A minibinder against cgr11, mutation by mutation

A phenylalanine on a loop near the N terminus marks the binding site on our target, the cell growth regulatory protein cgr11 from Reduviidae. Beside it, a short strand and neighbouring helices form a largely hydrophobic surface dotted with charged side chains.

The target sequence is: MKTFEFGSTNLYLILFRNVKNTKSLLDIILSSKSESEYALIRVKYICDPFQIAIAGGKSLLAKQNSRMVTKNVYTELLFNLSTTKNITKSLKTFGVEKDDTDLILAHFGNEISLKKVVALIDGEQVEWTELSQINNLDEINRCYNINKQEMSVTNLLDSVVTRIAIKNLD

The starting minibinder, 78 residues long, is: PSLRERAEEIARKMAKLSDEKLEEIVEEALKLADEAIVKTFVEEGKKAGVKLSIIVAALRRVFADNEELVETAERLVS

Folding the sequences together gives this model.
Amino acid sequence: MKTFEFGSTNLYLILFRNVKNTKSLLDIILSSKSESEYALIRVKYICDPFQIAIAGGKSLLAKQNSRMVTKNVYTELLFNLSTTKNITKSLKTFGVEKDDTDLILAHFGNEISLKKVVALIDGEQVEWTELSQINNLDEINRCYNINKQEMSVTNLLDSVVTRIAIKNLD
Amino acid sequence: PSLRERAEEIARKMAKLSDEKLEEIVEEALKLADEAIVKTFVEEGKKAGVKLSIIVAALRRVFADNEELVETAERLVS
Repeated sequence: MKTFEFGSTNLYLILFRNVKNTKSLLDIILSSKSESEYALIRVKYICDPFQIAIAGGKSLLAKQNSRMVTKNVYTELLFNLSTTKNITKSLKTFGVEKDDTDLILAHFGNEISLKKVVALIDGEQVEWTELSQINNLDEINRCYNINKQEMSVTNLLDSVVTRIAIKNLD
Repeated sequence: PSLRERAEEIARKMAKLSDEKLEEIVEEALKLADEAIVKTFVEEGKKAGVKLSIIVAALRRVFADNEELVETAERLVS
């Protein structure tokens, strides 16, 4: 588990494998009459938990300043992971699909609210060191437009964070 | 130019600065913005091994909304 302290809230990031109920978890998100309590992030495009933390911090800033372009802080997080301004494409790219068995839980809250959300997941919580076994470097590079020359001379996380950080939302 | 345009120009200039100069800009940002998000980006970004210039570029959104921060950062990068 990784925890990022953002002041009035924490962002919790948990890597899960062998999840059996992804469809049910998505149904809860879609059927909620209030703000969603979590996001489920597709692992394929993630190289480090800090990649998600940057997108999450941008989402909290947008919420605090009443400048969100999506419905809630979790859809905003998925949007901020993307290099495109297309909301639907961003959510489709970074959100899990119903048949996915590996996923990242993202939760803004505290340890008490986290426990309630984790209890919904029928799967194995694993260490972040397993991320390299289940992500896809080629897909990360395609998603972020990182070419072969850049890969040979830069840290991957630097390249990904740069693209997230300099995305123009105007 | 808008605050956003000024902040983007500052971020491009920051990419060429030494780590010592970037730390100075972070210290001024913390004094003016007093944002828990600024602290977390800097602390956790450093732990993750991300270059300081890239972390400071991630703070661009904070700068775009605060004219005093933009003016201070412009002085520090000049």

Every structure here is computed, and every effect on binding is inferred from those models rather than measured.

At the start, the binder's third helix lays Ala36, Ile37, Thr40 and Phe41 against that loop phenylalanine, the target's Phe6. Further along, binder Glu44, Ala48 and Val50 meet target Phe50, while the fourth helix reaches target Leu61, Asp158 and Val161. Each variant is built on the best design so far, which I call the reference, and compared with it. All mutations are in the binder.

The first variant changes alanine 36 to valine, and according to the prediction it binds worse than the reference. Ala36 rests against target Phe6. Valine keeps that contact and adds target Gly7, but binder Thr40, one turn along the helix, loses its packing against target Glu5. The branched side chain probably props the helix away from the strand. Alanine stays.

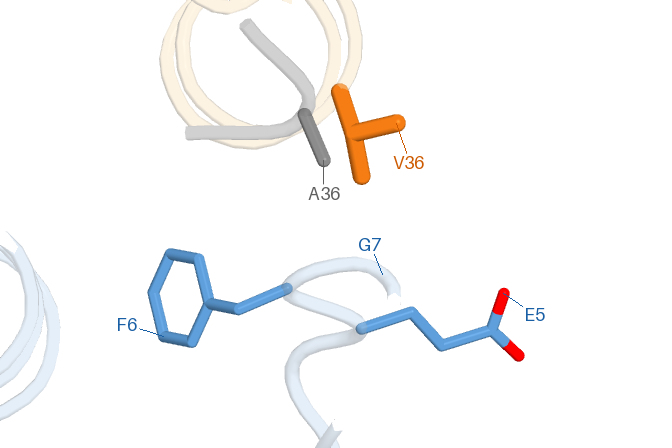
Alanine 36 to valine beside target Glu5, Phe6 and Gly7, with the old side chain in gray, the new one in orange and target residues in blue. Throughout, dashed lines are the polar contacts of just the one model drawn; only those that persist from model to model count as bonds in the text.

Arginine 61 to isoleucine is predicted to leave binding about where it is. In the fourth helix, Arg61 sits near another positive charge, target Arg67. Isoleucine removes that pairing and leans on target Ala165. This looks chemically favorable, but apparently is not enough to matter, and the reference is unchanged.

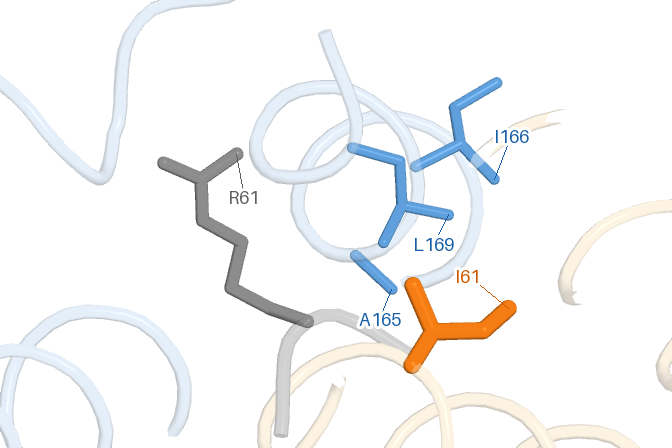
Arginine 61 to isoleucine near target Ala165, Ile166 and Leu169, with the old binder laid onto the new pose.

For alanine 48 to glutamate, predicted affinity falls sharply. Ala48, at the end of the third helix, lies against target Phe50, and with glutamate there the binder can no longer be placed reliably. A likely reason is that a longer, charged side chain is costly to bury against an aromatic ring, particularly with target Asp48 nearby. The mutation is dropped.

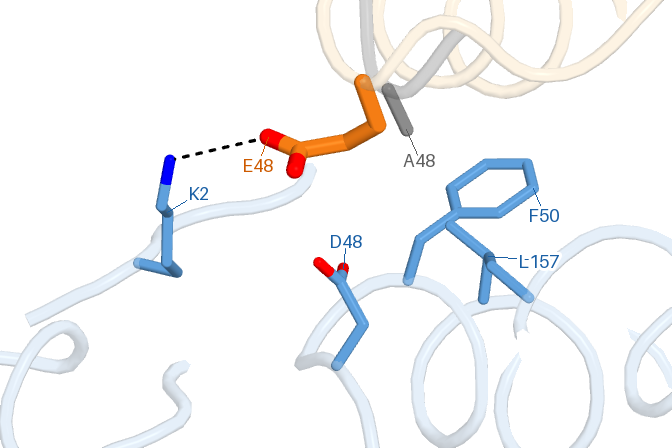
Alanine 48 to glutamate, with target Lys2, Asp48, Phe50 and Leu157.

The next variant combines arginine 4 to lysine, glutamate 8 to glutamine and aspartate 65 to histidine, and is modelled as binding more weakly. Binder Arg4 and Arg61 both start near target Arg67, and both like-charge pairings disappear. The new Lys4 only grazes target Asp170, and Gln8, at a previously unengaged position, brushes target Leu169 and Asp170. Meanwhile the salt bridge from binder loop residue Asp65 to target Arg67 gives way to simple packing by histidine. That loss may outweigh the relief, though the mutations are not separated. None is kept.

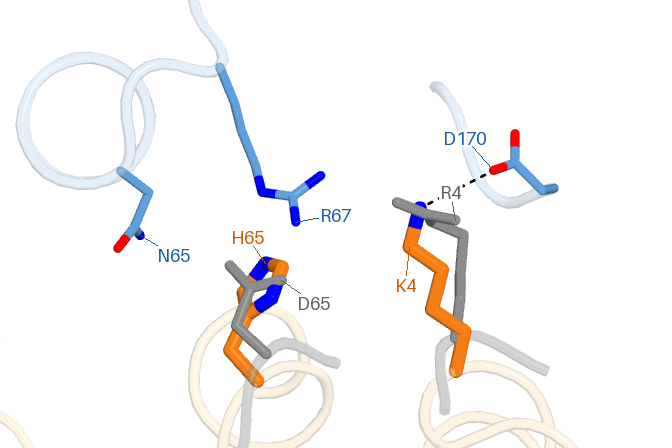
Aspartate 65 to histidine and arginine 4 to lysine, with target Asn65, Arg67 and Asp170.

With glycine 49 to threonine, computed affinity worsens greatly. Gly49, in the loop between the third and fourth helices, only skims target Asp158, yet the variant has no dependable docking position. So slight a contact does not explain the result. Glycine may allow a backbone turn that threonine cannot easily make, and it stays.

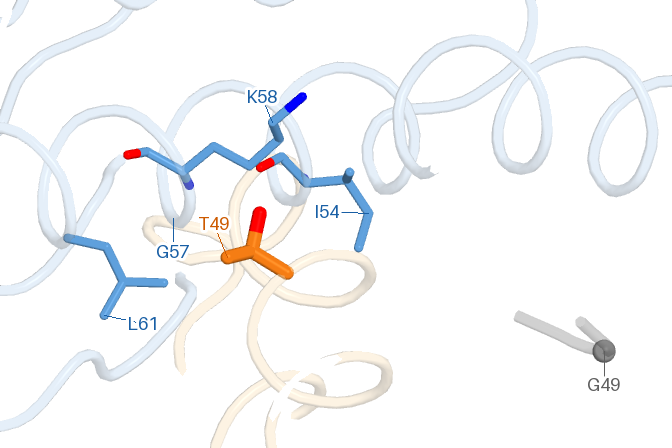
Glycine 49 to threonine, with the variant laid onto the earlier design's pose and target Ile54, Gly57, Lys58 and Leu61 drawn.

Now take alanine 36 to leucine, which is predicted to hurt binding badly. Where alanine fits against target Phe6, leucine leaves the arrangement of the complex uncertain. Together with valine, this suggests a tight space in which the penalty grows with side-chain size, even for a hydrophobic residue. The reference stands.

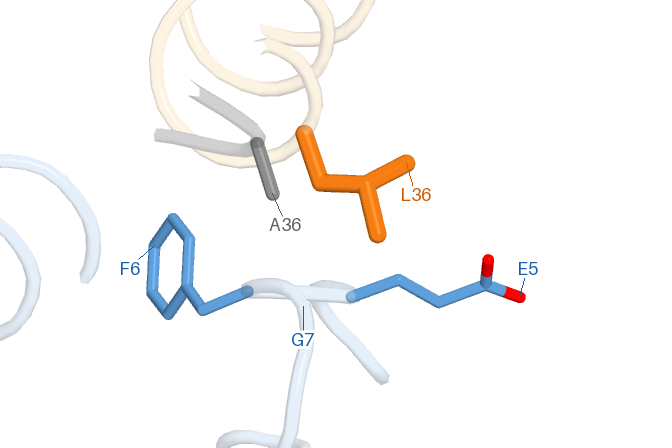
Alanine 36 to leucine beside target Glu5, Phe6 and Gly7.

A variant carrying alanine 7 to methionine, arginine 61 to phenylalanine and valine 62 to isoleucine binds better than the reference, according to the prediction. In the first helix, Met7 reaches target Leu169, where alanine has no consistent partner. Phe61 trades the charge opposition with target Arg67 for packing across target Ala165, Ile166 and Leu169. Position 62 shifts from target Leu61 to Lys58 and Ala165 and gains a backbone hydrogen bond to target Asn168. Binder Phe63 takes over the contact with target Leu61, and binder Arg4 no longer crowds target Arg67.

Broader coverage of this hydrophobic patch is a plausible explanation, since isoleucine at position 61 reaches only target Ala165 and makes no clear difference. Still, no single mutation can claim the credit. All three enter the new reference.

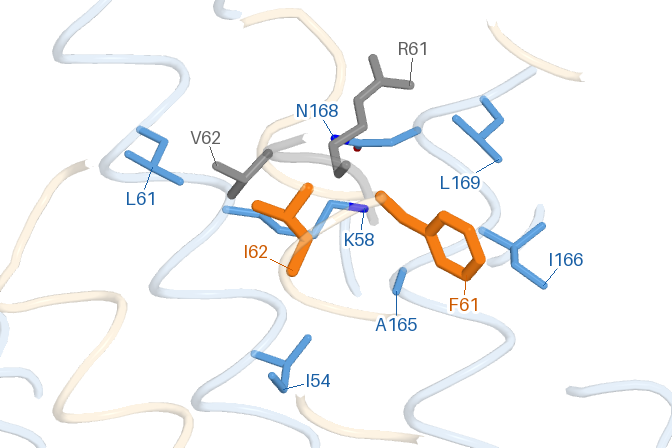
Arginine 61 to phenylalanine and valine 62 to isoleucine among target residues including Lys58, Leu61, Ala165, Ile166 and Leu169, with the old binder laid onto the new pose.

Against this reference, alanine 48 to glutamine is predicted to make a poorer binder. Glutamine keeps the contact with target Phe50 and adds target Asp48. Elsewhere, binder Arg4 gains packing against target Asp170, and binder Ile62 loses its backbone hydrogen bond. Since a neutral side chain also does harm here, size is probably part of the trouble, with glutamate's charge adding to it. Alanine is retained.

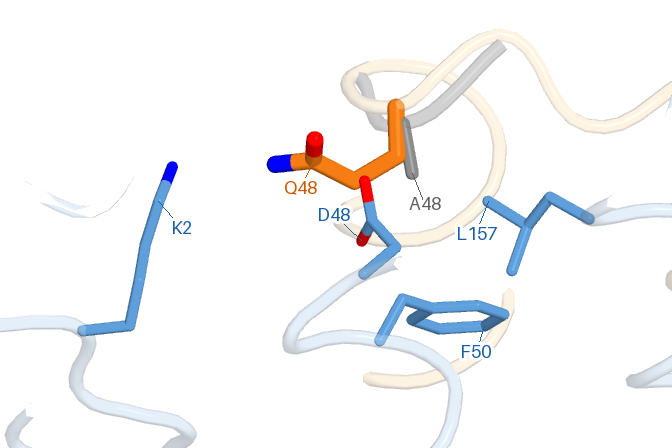
Alanine 48 to glutamine, with target Lys2, Asp48, Phe50 and Leu157.

For arginine 4 to histidine, methionine 7 to lysine and glycine 45 to tyrosine together, expected affinity drops steeply. In the reference, Arg4 forms a salt bridge with target Asp170, Met7 lies on target Leu169, and Gly45 in the third helix just meets target Phe50. The variant yields no trustworthy complex. A lost ion pair, a charge against leucine or a bulky ring in a narrow gap could each be responsible, and all three mutations are discarded.

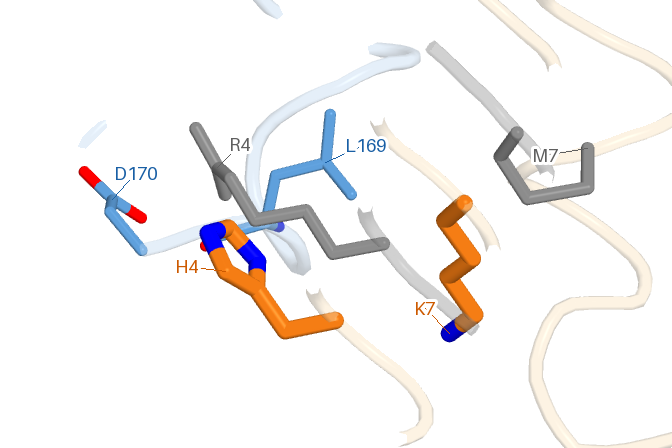
Methionine 7 to lysine and arginine 4 to histidine near target Leu169 and Asp170.

With leucine 3 to glutamine, computed affinity improves. Neither side chain, at the start of the first helix, holds a contact with the target, so the contacts offer no explanation. A polar residue may simply suit this end of the helix. Gln3 joins the reference.

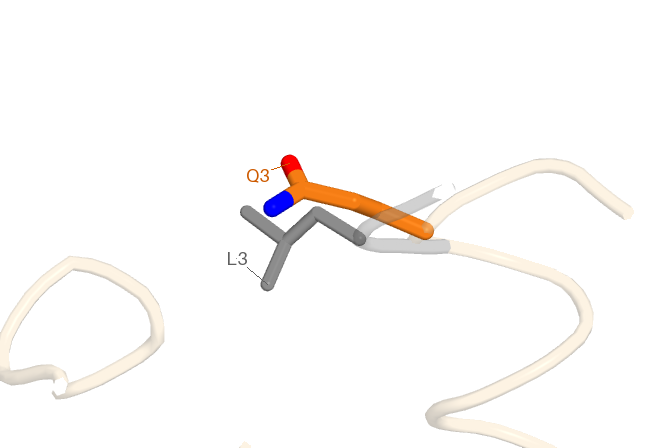
Leucine 3 to glutamine, with no target residue close enough to be drawn.

Isoleucine 54 to threonine gives a binder modelled as binding more strongly than the reference. In the fourth helix, the isoleucine lies against target Asp158 and Val161. Threonine preserves both contacts and adds a hydrogen bond to the aspartate, while binder Ala64 picks up target Leu169. Threonine seems well matched to this mixed surface, offering a hydroxyl for the carboxylate and a methyl group for the valine. It is carried forward.

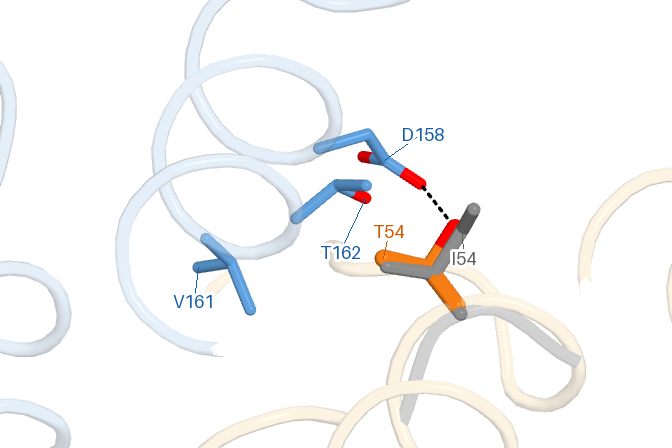
Isoleucine 54 to threonine, with target Asp158, Val161 and Thr162.

Consider next methionine 14 to isoleucine, aspartate 19 to glutamate and isoleucine 62 to threonine, which together make no clear difference to predicted binding. Positions 14 and 19, in the first and second helices, have no stable target contact before or after. Ile62, now nestled against target Ile54, Lys58 and Ala165, becomes a threonine that only brushes target Lys58 and Leu61, and binder Thr40 loses its packing against target Glu5. The thinner contacts do not explain the level outcome. The reference stays as it is.

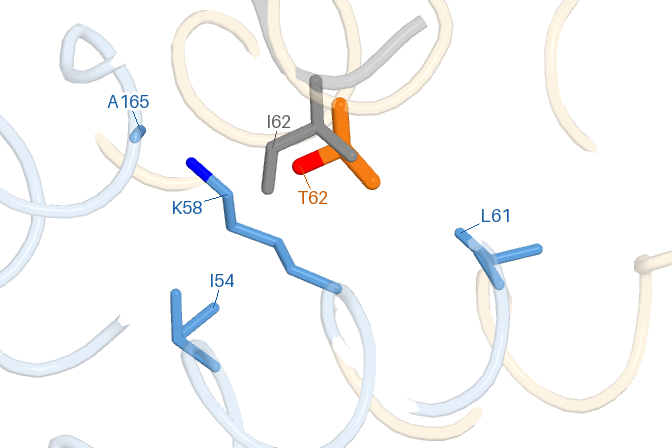
Isoleucine 62 to threonine, with target Ile54, Lys58, Leu61 and Ala165.

The variant with alanine 58 to glycine, isoleucine 62 to lysine and phenylalanine 63 to leucine binds far worse, according to the prediction. All three lie in the fourth helix. Position 58 makes only glancing contacts either way, Lys62 gives up isoleucine's packing and merely grazes target Asn65, and Leu63 lets go of target Leu61. Binder Phe61 moves from target Ile166 and Leu169 to Lys58, and binder Ala36 loses target Phe6. New contacts from binder Arg4 to target Leu169 and from binder Arg60 to target Ile166 apparently fail to compensate. I suspect the added charge near target Lys58, or a helix loosened by glycine, but neither is isolated. The set is dropped.

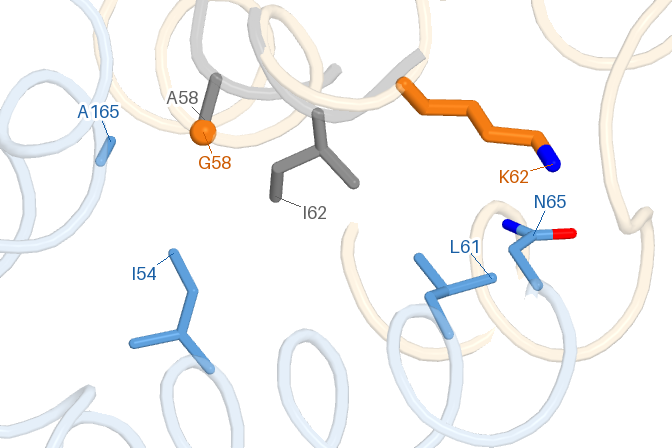
Isoleucine 62 to lysine and alanine 58 to glycine near target Ile54, Leu61, Asn65 and Ala165, with the old binder laid onto the new pose.

Alanine 11 to glycine, serine 18 to proline and arginine 60 to valine are together predicted to make a better binder. They sit in the first helix, the following loop and the fourth helix, and none engages the target steadily before or after. Arg60 has by now lost the hydrogen bonds it makes to the target backbone in the starting design. Binder Arg4 gains target Ile166, while binder Ala64 loses target Leu169. The effect may be indirect, through the way the helices settle together, and all three pass into the reference.

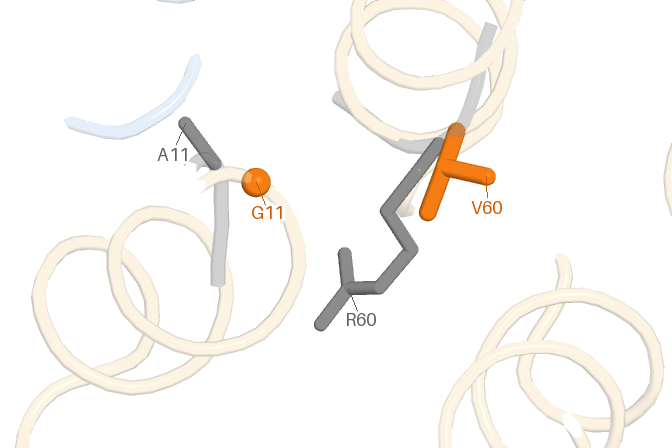
Alanine 11 to glycine and arginine 60 to valine, with no target residue near enough to be drawn.

For phenylalanine 63 to leucine alone, predicted affinity stays about level. The ring's packing against target Leu61 dwindles to a light touch, and binder Asp34 gains a hydrogen bond to target Gln64. The ring therefore seems dispensable here, which points toward positions 58 and 62 as the source of the earlier large loss, although the background differs. Phenylalanine stays.

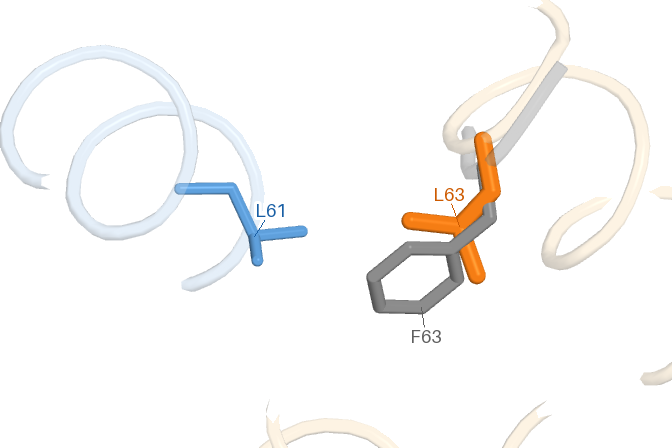
Phenylalanine 63 to leucine beside target Leu61.

The best design overall carries Gln3, Met7, Gly11, Pro18, Thr54, Val60, Phe61 and Ile62. It is predicted to bind far better than the start, with a confidently modelled interface.

Its sequence is: PSQRERMEEIGRKMAKLPDEKLEEIVEEALKLADEAIVKTFVEEGKKAGVKLSTIVAALVFIFADNEELVETAERLVS

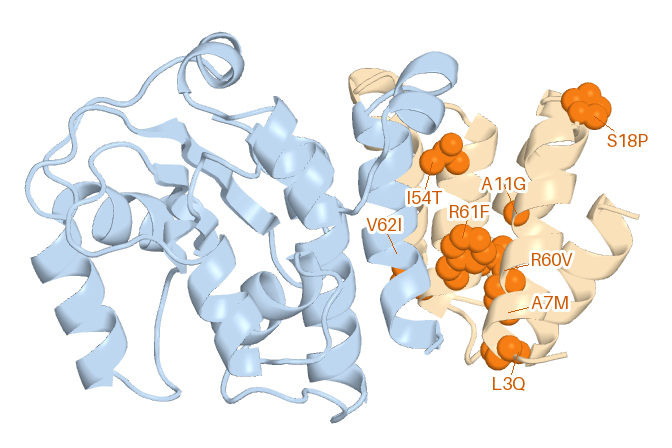
The whole final complex, with the target in pale blue, the binder in pale orange and side chains that differ from the start as orange spheres.

The predictions favor a binder whose third helix lies close against the target's Phe4, Phe6 and Phe50. Binder Ile37, Thr40, Phe41 and Glu44, with Val50 in the next loop, supply that packing, although their own preferences are untested. Positions 36 and 48 do best as small alanines, and the turn at 49 as glycine.

On the other side of the interface, the models favor threonine at binder position 54 to hydrogen bond with target Asp158, and a hydrophobic set, Met7, Phe61 and Ile62, over target Ala165, Ile166 and Leu169. Binder Asp65 is probably worth keeping opposite target Arg67, while position 63 accepts either phenylalanine or leucine. The predictions argue against added bulk facing the target's phenylalanines and, more tentatively, against new charges within the hydrophobic contacts. They also reward some mutations that never hold a contact with the target, so the rest of the binder deserves attention too.